Design review of a minibinder against an Empedobacter sorting domain protein

The target is the secretion system C-terminal sorting domain-containing protein from Empedobacter.

Target sequence: MKKFYSLVAVATLSAFSVAQAQEVILNQTFDAYTGAGGNDGQWGGALSQPAISDGVDEATGFEYIKAYQASGAVKIGTGSAQGSAITPKLAGLNGNATLTFRAGAWSTNNEKTTLLLEISGGGTLSVSEVELTKGAFKEFSVNIIGGTSETRITFKGFQPASSRFFLDDVKVTTGNLGTIDYTDAAKAISNTLWTNTASFNVKDKTAVEVYNMNGQLVKSFEVKGNQSVDVSSLVKGAYVVKTTVNGKTSTQKVVKK

Starting binder sequence: QESKFTEEEAKKIVKRVVSVVAKKEGAENVKKVLTGGDADPNEEVDGDDLQDFLYKNKEAFGGTVFVFEDIKRILKIFNEYLEEEAKKKQ

The two are predicted to dock like this:
């Protein structure tokens, strides 16, 4: 009986993964910026116009050092100057979230393509740096773990010279804006060390979403009562498990062996 | 979009950039001044560094507003100038 429900839950996973909505707490597309570079295919020798004054930019709420308007994107840094971009406070953040963004490096021979990621105001990032591609945007997904409404993310060039990048589509999403008692969430997940099965003990039909440490949804199903679900297909590693009961959400870290 | 400057007009602007630098720092330092001194000497000059220079020295350029296509054309010619100057020292 329980294994049959697990198979049925797996069979509906693809429908849940397509239909799942997430709560967006930041979605910066930089549409206010009308300069050149990045999205228009220009990655070198180009300049953004106009320059963005250092400090908080009212058009986006981002705080900059050495930034320039690009084509629906922002250019950070110059050949001679390191730059940075800091998000506004992530108001509405209370716990784990996924940071996604598009970024690409300036296209010169000696450009340093390592992009530094920093976090302040609460929480940790799953990585502290990413590698960009010269002359092309790449999409990145990074976990924010234990964030707060004071959390800010910094995107920073690697070094004082020749660490220029374009940044676009900075988005922070959570699975639910509601809050529940963490103790109740821990009771929903009976075991936090997974091998072949994940065990649940819930009173009501409970939606379960399993995220890898990059914030990607890798498994989704529903459970009720005392139920076990086959998780043998998950690769070894750490996961964040989100449970939703009557519109209230909780998360807990599990380890898959 | 196209630059409002012809190639010949852009060459004159490049010569003016070189002249402004030569008066301030000496002609041999043109690239160094625009790239902040410690940048990779083999790297082309960044258009935003050139734009910052033109803005700082706007009186020498008649208060001209330079848009992206203007800077791109001027920068291309400027980097060609630097390459030719490097060849003359060989």
């Amino acid at each position: 009986m329980k294994k049959f429900y697990s198979l049925v839950a797996v069979a509906t996973l693809s429908a849940f993964s397509v239909a799942q909505a997430q709560e967006v707490i930041l979605n910066q597309t930089f549409d206010a910026y009308t300069g050149a570079g990045g999205n228009d295919g220009q990655w070198g020798g180009a300049l953004s116009q106009p320059a963005i004054s250092d400090g908080v930019d009212e058009a986006t709420g981002f705080e900059y050092i050495k930034a320039y308007q690009a084509s629906g994107a922002v250019k950070i840094g110059t050949g001679s100057a390191q730059g940075s971009a800091i998000t506004p406070k992530l108001a509405g953040l209370n716990g784990n979230a996924t940071l996604t963004f598009r970024a690409g490096a300036w296209s010169t021979n000696n450009e340093k393509t390592t992009l530094l990621l920093e976090i302040s105001g609460g929480g940790t990032l799953s990585v502290s740096e990413v590698e960009l591609t010269k002359g092309a945007f790449k999409e990145f997904s990074v976990n924010i773990i234990g964030g707060t409404s004071e959390t800010r993310i910094t995107f920073k060039g690697f070094q004082p010279a020749s660490s220029r990048f374009f940044l676009d589509d900075v988005k922070v999403t959570t699975g639910n804006l509601g809050t529940i008692d963490y103790t109740d969430a821990a009771k929903a997940i009976s075991n936090t060390l997974w091998t072949n099965t994940a065990s649940f003990n819930v009173k009501d039909k409970t939606a379960v979403e399993v995220y890898n440490m990059n914030g990607q949804l890798v498994k989704s199903f529903e459970v009720k009562g005392n139920q076990s679900v086959d998780v043998s297909s998950l690769v070894k590693g750490a996961y964040v498990v989100k449970t939703t009961v009557n519109g209230k959400t909780s998360t807990q870290k599990v380890v898959k062996k | 979009q196209e630059s409002k400057f012809t190639e010949e007009e852009a060459k004159k602007i490049v010569k003016r950039v070189v002249s402004v630098v030569a008066k301030k720092e000496g002609a041999e330092n043109v690239k160094k001044v625009l790239t902040g001194g410690d940048a990779d000497p083999n790297e082309e000059v960044d258009g935003d560094d050139l734009q910052d220079f033109l803005y700082k020295n706007k009186e020498a350029f008649g208060g001209t507003v330079f848009v992206f296509e203007d800077i791109k054309r001027i920068l291309k010619i400027f980097n060609e100038y630097l390459e030719e100057e490097a060849k003359k020292k060989q």

No binding was measured; every structure and outcome described here is a computed prediction.

The first trial is Asp46Ser, in a binder loop, with the starting design as the baseline. The bottom line is far poorer predicted binding. Asp46 forms salt bridges with target Lys75 and Arg164, rests against Thr78 and Trp106, and hydrogen bonds to the backbone of Gly79. With serine, the binder has no reliable placement on the target. A short, neutral hydroxyl probably cannot replace a carboxylate held between positive side chains. Asp46 stays.

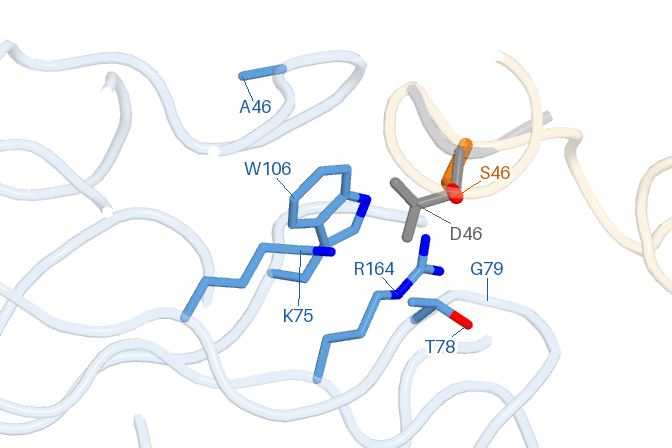
Asp46Ser laid onto the baseline pose, with the old side chain in gray, the new one in orange and target residues, including Lys75, Trp106 and Arg164, in blue. Dashes in these pictures mark polar contacts in a single prediction; the discussion ignores those that don't recur across predictions.

With Asp48Trp introduced in helix 3 of the binder, predicted affinity falls sharply. Asp48 lies against target Tyr68 and Lys75 and pairs its charge with the lysine. Tryptophan could in principle stack on a tyrosine, but no convincing complex emerges. Both the lost charge and the added bulk may contribute, and the mutation is dropped.

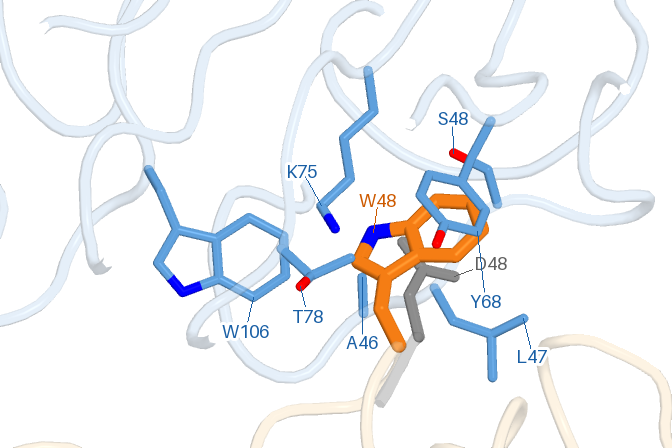
Asp48Trp superimposed on the baseline pose, with target Tyr68, Lys75, Thr78 and Trp106 among the residues drawn.

The sequence containing Asp46His is predicted to bind the target much more loosely. The aspartate's salt bridges to target Lys75 and Arg164 give way to a complex too uncertain to interpret. Histidine can form hydrogen bonds, but it is larger and carries no negative charge. Taken with serine, this suggests that polarity alone is not enough at this loop position. The baseline is unchanged.

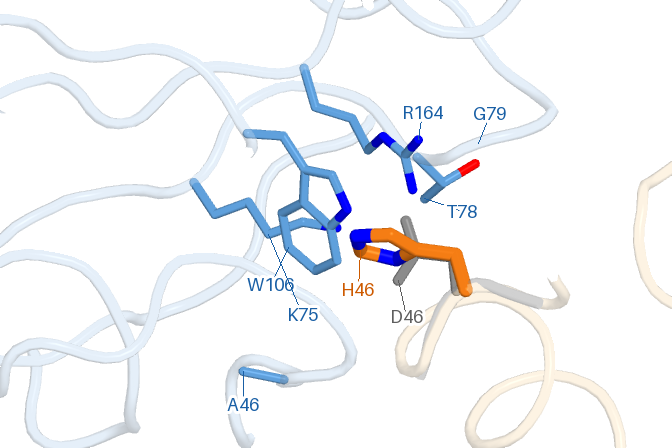
Asp46His laid onto the baseline pose beside target Lys75, Gly79, Trp106 and Arg164.

The bottom line on Asp49His, in helix 3, is a large loss of predicted binding. Asp49 hydrogen bonds to the side chains of target Thr78 and Ser80 and to the backbone of Gly79 and Ser80. A compact carboxylate suits such a loop, where hydroxyls and backbone amides offer closely spaced donors. The histidine variant finds no dependable pose, plausibly because its ring cannot reproduce that geometry, and it is set aside.

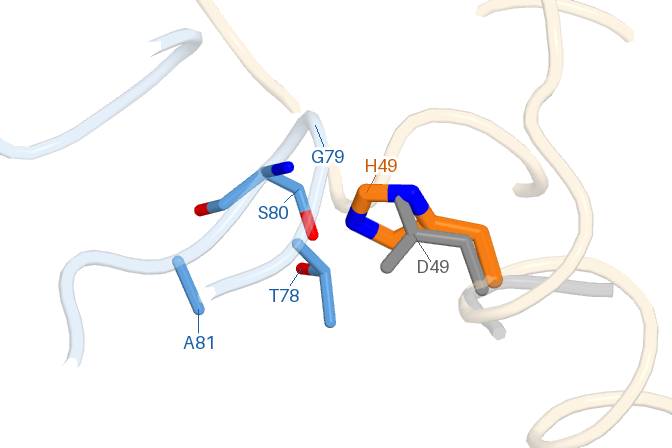
Asp49His placed on the baseline pose, with target Thr78, Gly79, Ser80 and Ala81.

With Asp49Leu at the same position, computed affinity drops steeply. Leucine branches much as aspartate does, but its side chain cannot hydrogen bond to the target loop from Thr78 to Ser80, and the binder's position is again unresolved. Both replacements point to a need for well-placed hydrogen bond acceptors, so Asp49 is retained.

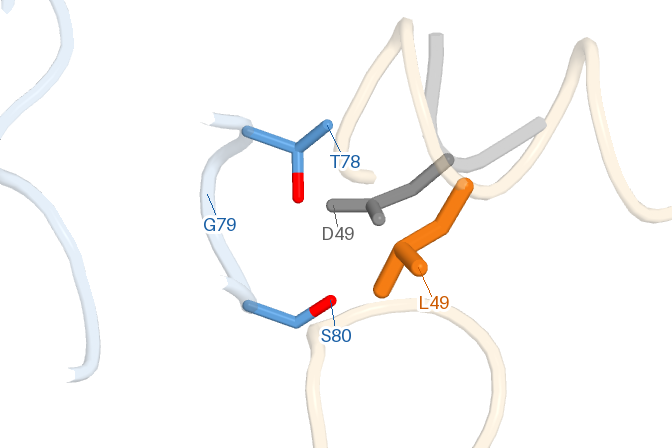
Asp49Leu overlaid on the baseline pose next to target Thr78, Gly79 and Ser80.

The sequence containing Glu44Pro, a loop mutation, is predicted to bind more tightly. Glu44 has no consistent contact with the target, whereas proline settles against target Gly45 and Ala46, small residues that leave room for its ring. Proline also restricts the backbone and may hold the loop in a shape that fits.

Nearby contacts change too. The backbone of binder Asp38 gains a hydrogen bond to target Asn110, binder Asp40 gains one to target Asn109, and binder Asp49 now rests on target Thr78. Binder Glu43 is no longer close to the like charge of target Glu111. In exchange, binder Asp46 gives up its contact with target Thr78 and its hydrogen bond to Gly79. The benefit may come from this rearrangement as well as from the ring itself. Glu44Pro enters the baseline.

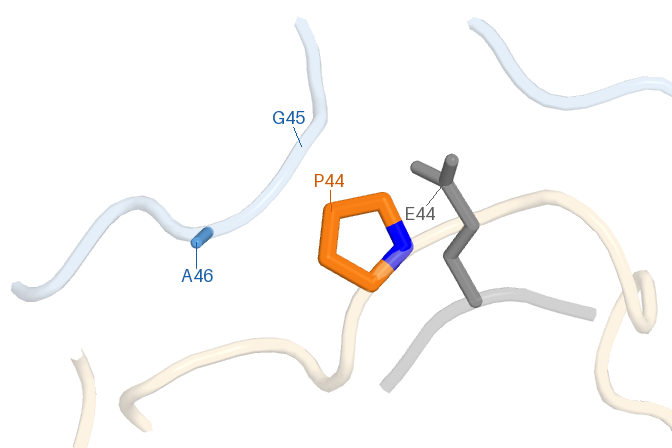
Glu44Pro with target Gly45 and Ala46.

For Gln51Ala, in helix 3, the bottom line is poorer predicted binding. The glutamine only grazes target Gln49, Ala51 and Tyr68, and alanine keeps no lasting contact. The hydrogen bond from the binder's Asp38 backbone to target Asn110 also disappears, as does the packing of binder Asp49 against target Thr78. A long polar side chain here may help seat the binder despite its light touch. Gln51 stays.

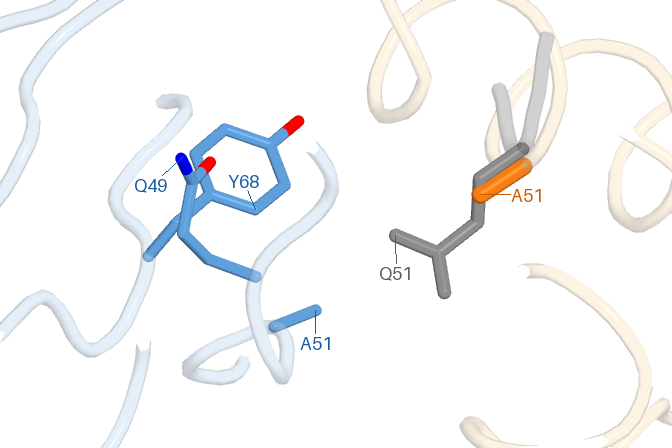
Gln51Ala with target Gln49, Ala51 and Tyr68.

With Phe68Leu introduced in helix 4, the binder's predicted affinity rises. In the current baseline, Phe68 lies against target Ser48, Gln49 and Pro50, and leucine meets the same residues, so the contacts do not explain the gain. A smaller aliphatic side chain may simply fit this loop more comfortably than a flat ring. Phe68Leu is carried forward alongside Glu44Pro.

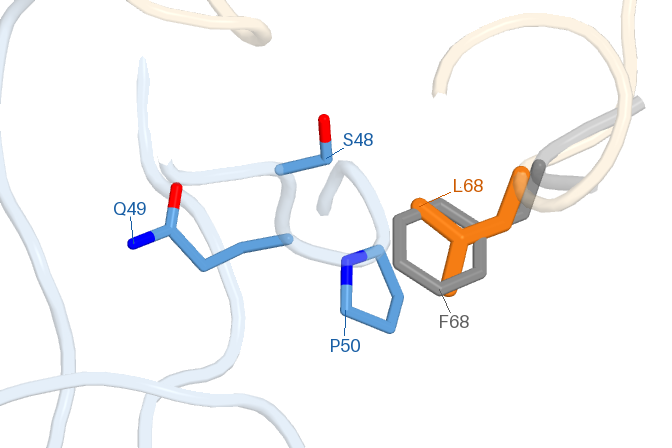
Binder mutation Phe68Leu with target Ser48, Gln49 and Pro50.

The sequence containing Asp48Leu is expected to bind far more loosely. In this baseline, Asp48 forms a salt bridge with target Lys75, contacts Tyr68 and hydrogen bonds to the backbone of Gln49. Leucine touches target Tyr68 and Thr78 but loses the polar interactions, and the binder shifts. Binder Asp46 and Asp52 gain hydrogen bonds to target Gly79 and Tyr68 respectively, while binder Asp38 and Asp40 lose theirs to target Asn110 and Asn109, and binder Pro44 leaves target Gly45. Since leucine and tryptophan both fare badly, the missing carboxylate is a likelier cause than bulk alone. The mutation is dropped.

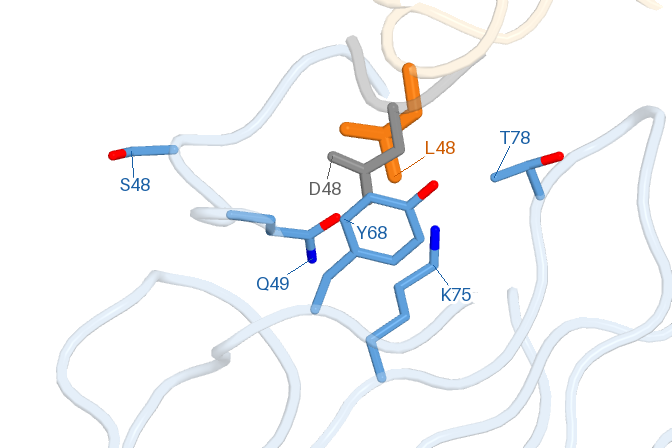
Asp48Leu with target Ser48, Gln49, Tyr68, Lys75 and Thr78.

The bottom line on Leu34Phe, in helix 2, is improved binding in the prediction. Leucine just brushes target Ser80, and phenylalanine brushes both Gly79 and Ser80. So faint a contact hardly accounts for the result. The larger ring might improve packing within the binder or at the rim of the interface, but that is conjecture. Leu34Phe joins the baseline.

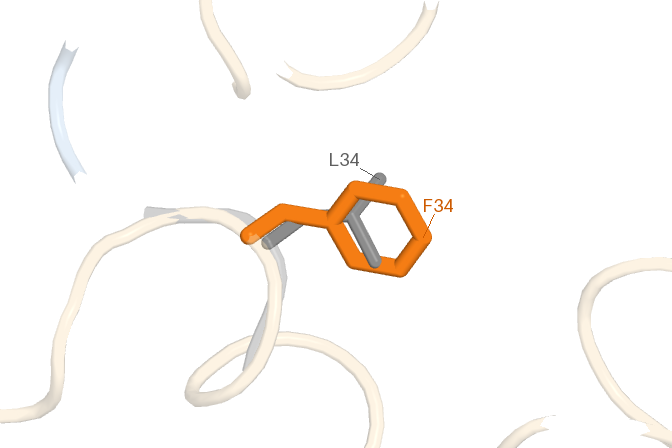
Leu34Phe, with no target residue near enough to be drawn.

With Val20Ile introduced in helix 1, modelled affinity holds roughly steady. Neither side chain makes a persistent contact with the target, and both are branched and hydrophobic, so the extra carbon probably matters little to the interface. The baseline keeps Val20.

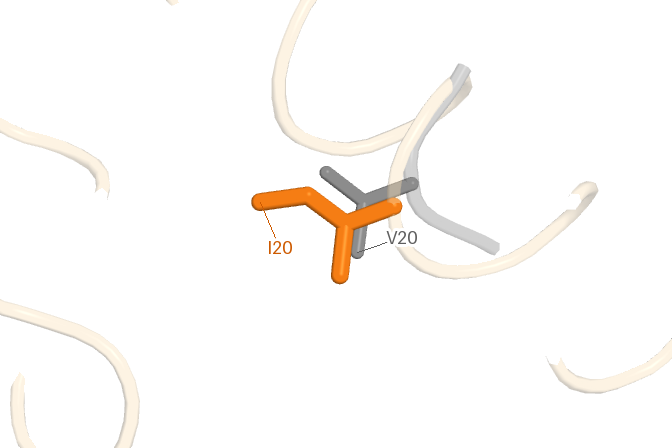
Val20Ile, with no target residue close enough to appear.

The sequence containing Asp52Trp, in helix 3, is predicted to hold the target much more loosely. Asp52 forms a salt bridge with target Lys66 and a hydrogen bond with target Tyr68. The tryptophan variant yields no trustworthy arrangement of the two proteins. This trial cannot separate the loss of charge from crowding by the indole ring. Asp52 remains.

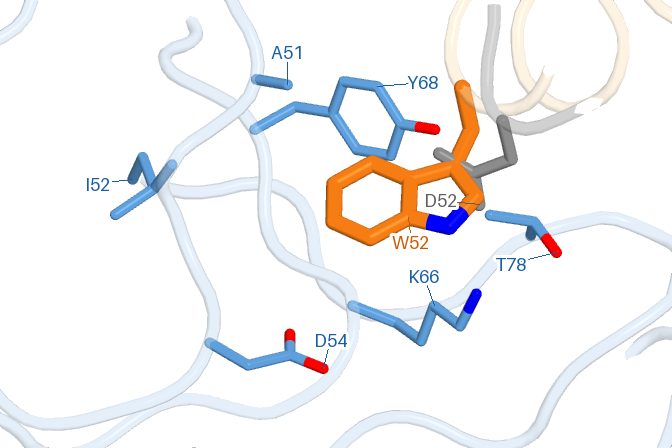
Asp52Trp with target residues including Asp54, Lys66 and Tyr68.

Asp46Val, back in the binder loop, comes down to far poorer predicted binding. The baseline aspartate still bridges target Lys75 and Arg164 and rests on Trp106, while the valine variant has no well-defined pose. Any nonpolar contact that valine might offer the tryptophan appears to be no substitute. Serine, histidine and valine differ in size and polarity but all lack a negative charge, which is the simplest explanation for their shared outcome. Asp46 is kept.

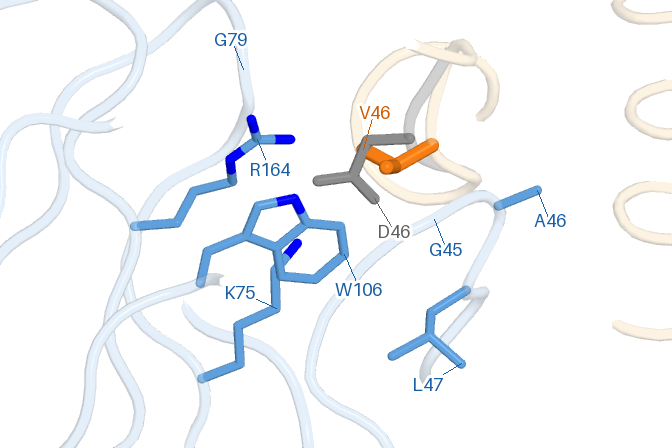
Asp46Val laid onto the baseline pose near target Lys75, Trp106 and Arg164.

With Gly47Ala introduced in helix 3, predicted affinity falls a long way. Gly47 makes a backbone-to-backbone hydrogen bond with target Leu47. Alanine instead touches target Ala46, and the binder adopts a different pose. The chains probably approach so closely here that even a methyl group obstructs their pairing. Gly47 stays.

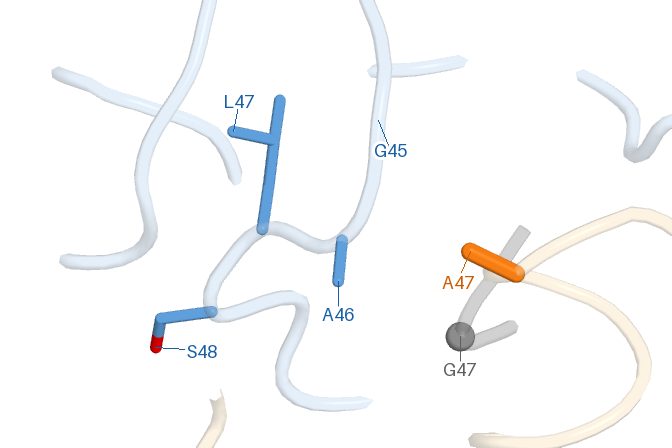
Binder mutation Gly47Ala with target Gly45, Ala46, Leu47 and Ser48.

The sequence containing Gly37Pro, in a binder loop, is computed to bind more tightly. Gly37 has no stable contact with the target, and proline only skims target Ala161. The clearer changes lie elsewhere: binder Gly36 gains a backbone-to-backbone hydrogen bond with target Gly79, and binder Glu43 exchanges packing against target Thr108 for a hydrogen bond to it. Proline may therefore act by stiffening the loop and positioning its neighbors. Gly37Pro is carried forward.

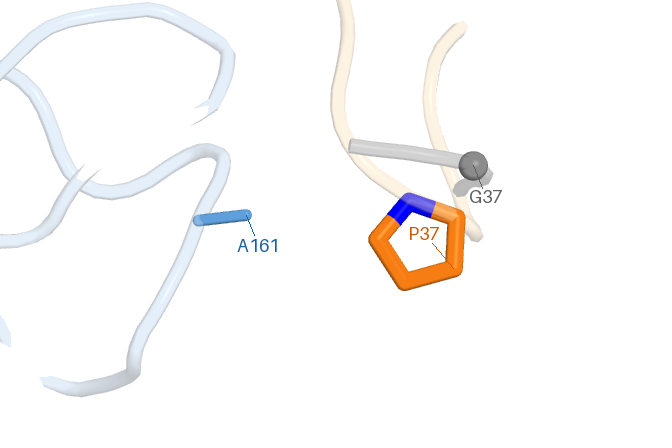
Gly37Pro with target Ala161.

The best design overall is Leu34Phe/Gly37Pro/Glu44Pro/Phe68Leu, which is predicted to bind far better than the starting design.

Final binder sequence: QESKFTEEEAKKIVKRVVSVVAKKEGAENVKKVFTGPDADPNEPVDGDDLQDFLYKNKEAFGGTVFVLEDIKRILKIFNEYLEEEAKKKQ

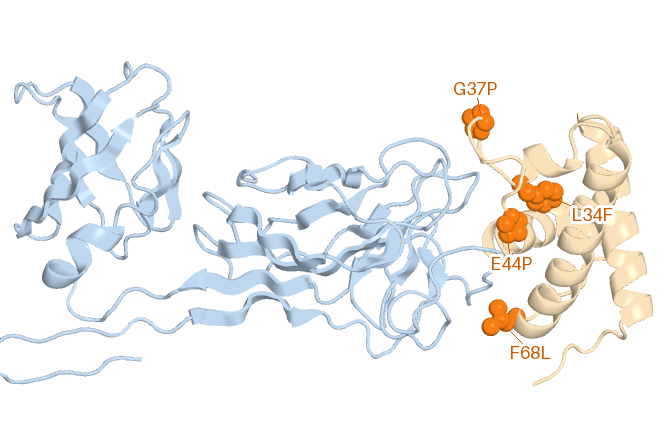
The whole final complex, with the target in pale blue, the binder in pale orange and the side chains that differ from the start as orange spheres.

Against this target, the predictions favor a cluster of short acidic side chains. Binder Asp46 pairs with target Lys75 and Arg164, binder Asp48 with target Lys75, and binder Asp52 with target Lys66 and Tyr68, while binder Asp49 hydrogen bonds to the target loop from Thr78 to Ser80. Every replacement tried at these positions carries a large predicted cost, so hydrophobic, aromatic and neutral polar substitutes are best avoided; glutamate is untested. Within the cluster, the predictions favor glycine at binder position 47, where the backbones meet, and glutamine at 51, which in the final design hydrogen bonds to the backbone of target Gln49. Alanine is disfavored at both, especially at 47.

Around that core, the predictions favor proline at binder positions 37 and 44, probably to shape the loop that reaches target Gly79, Thr108, Asn109 and Asn110. They also prefer leucine to phenylalanine at binder position 68 and the reverse at 34, though the contacts explain neither preference. Binder Leu75 rests on target Ala46 in the final design but is untested, and a conservative change at binder position 20 makes little difference. The favored approach is to preserve the aspartates and the close backbone fit, and to adjust loop rigidity and hydrophobic packing around them.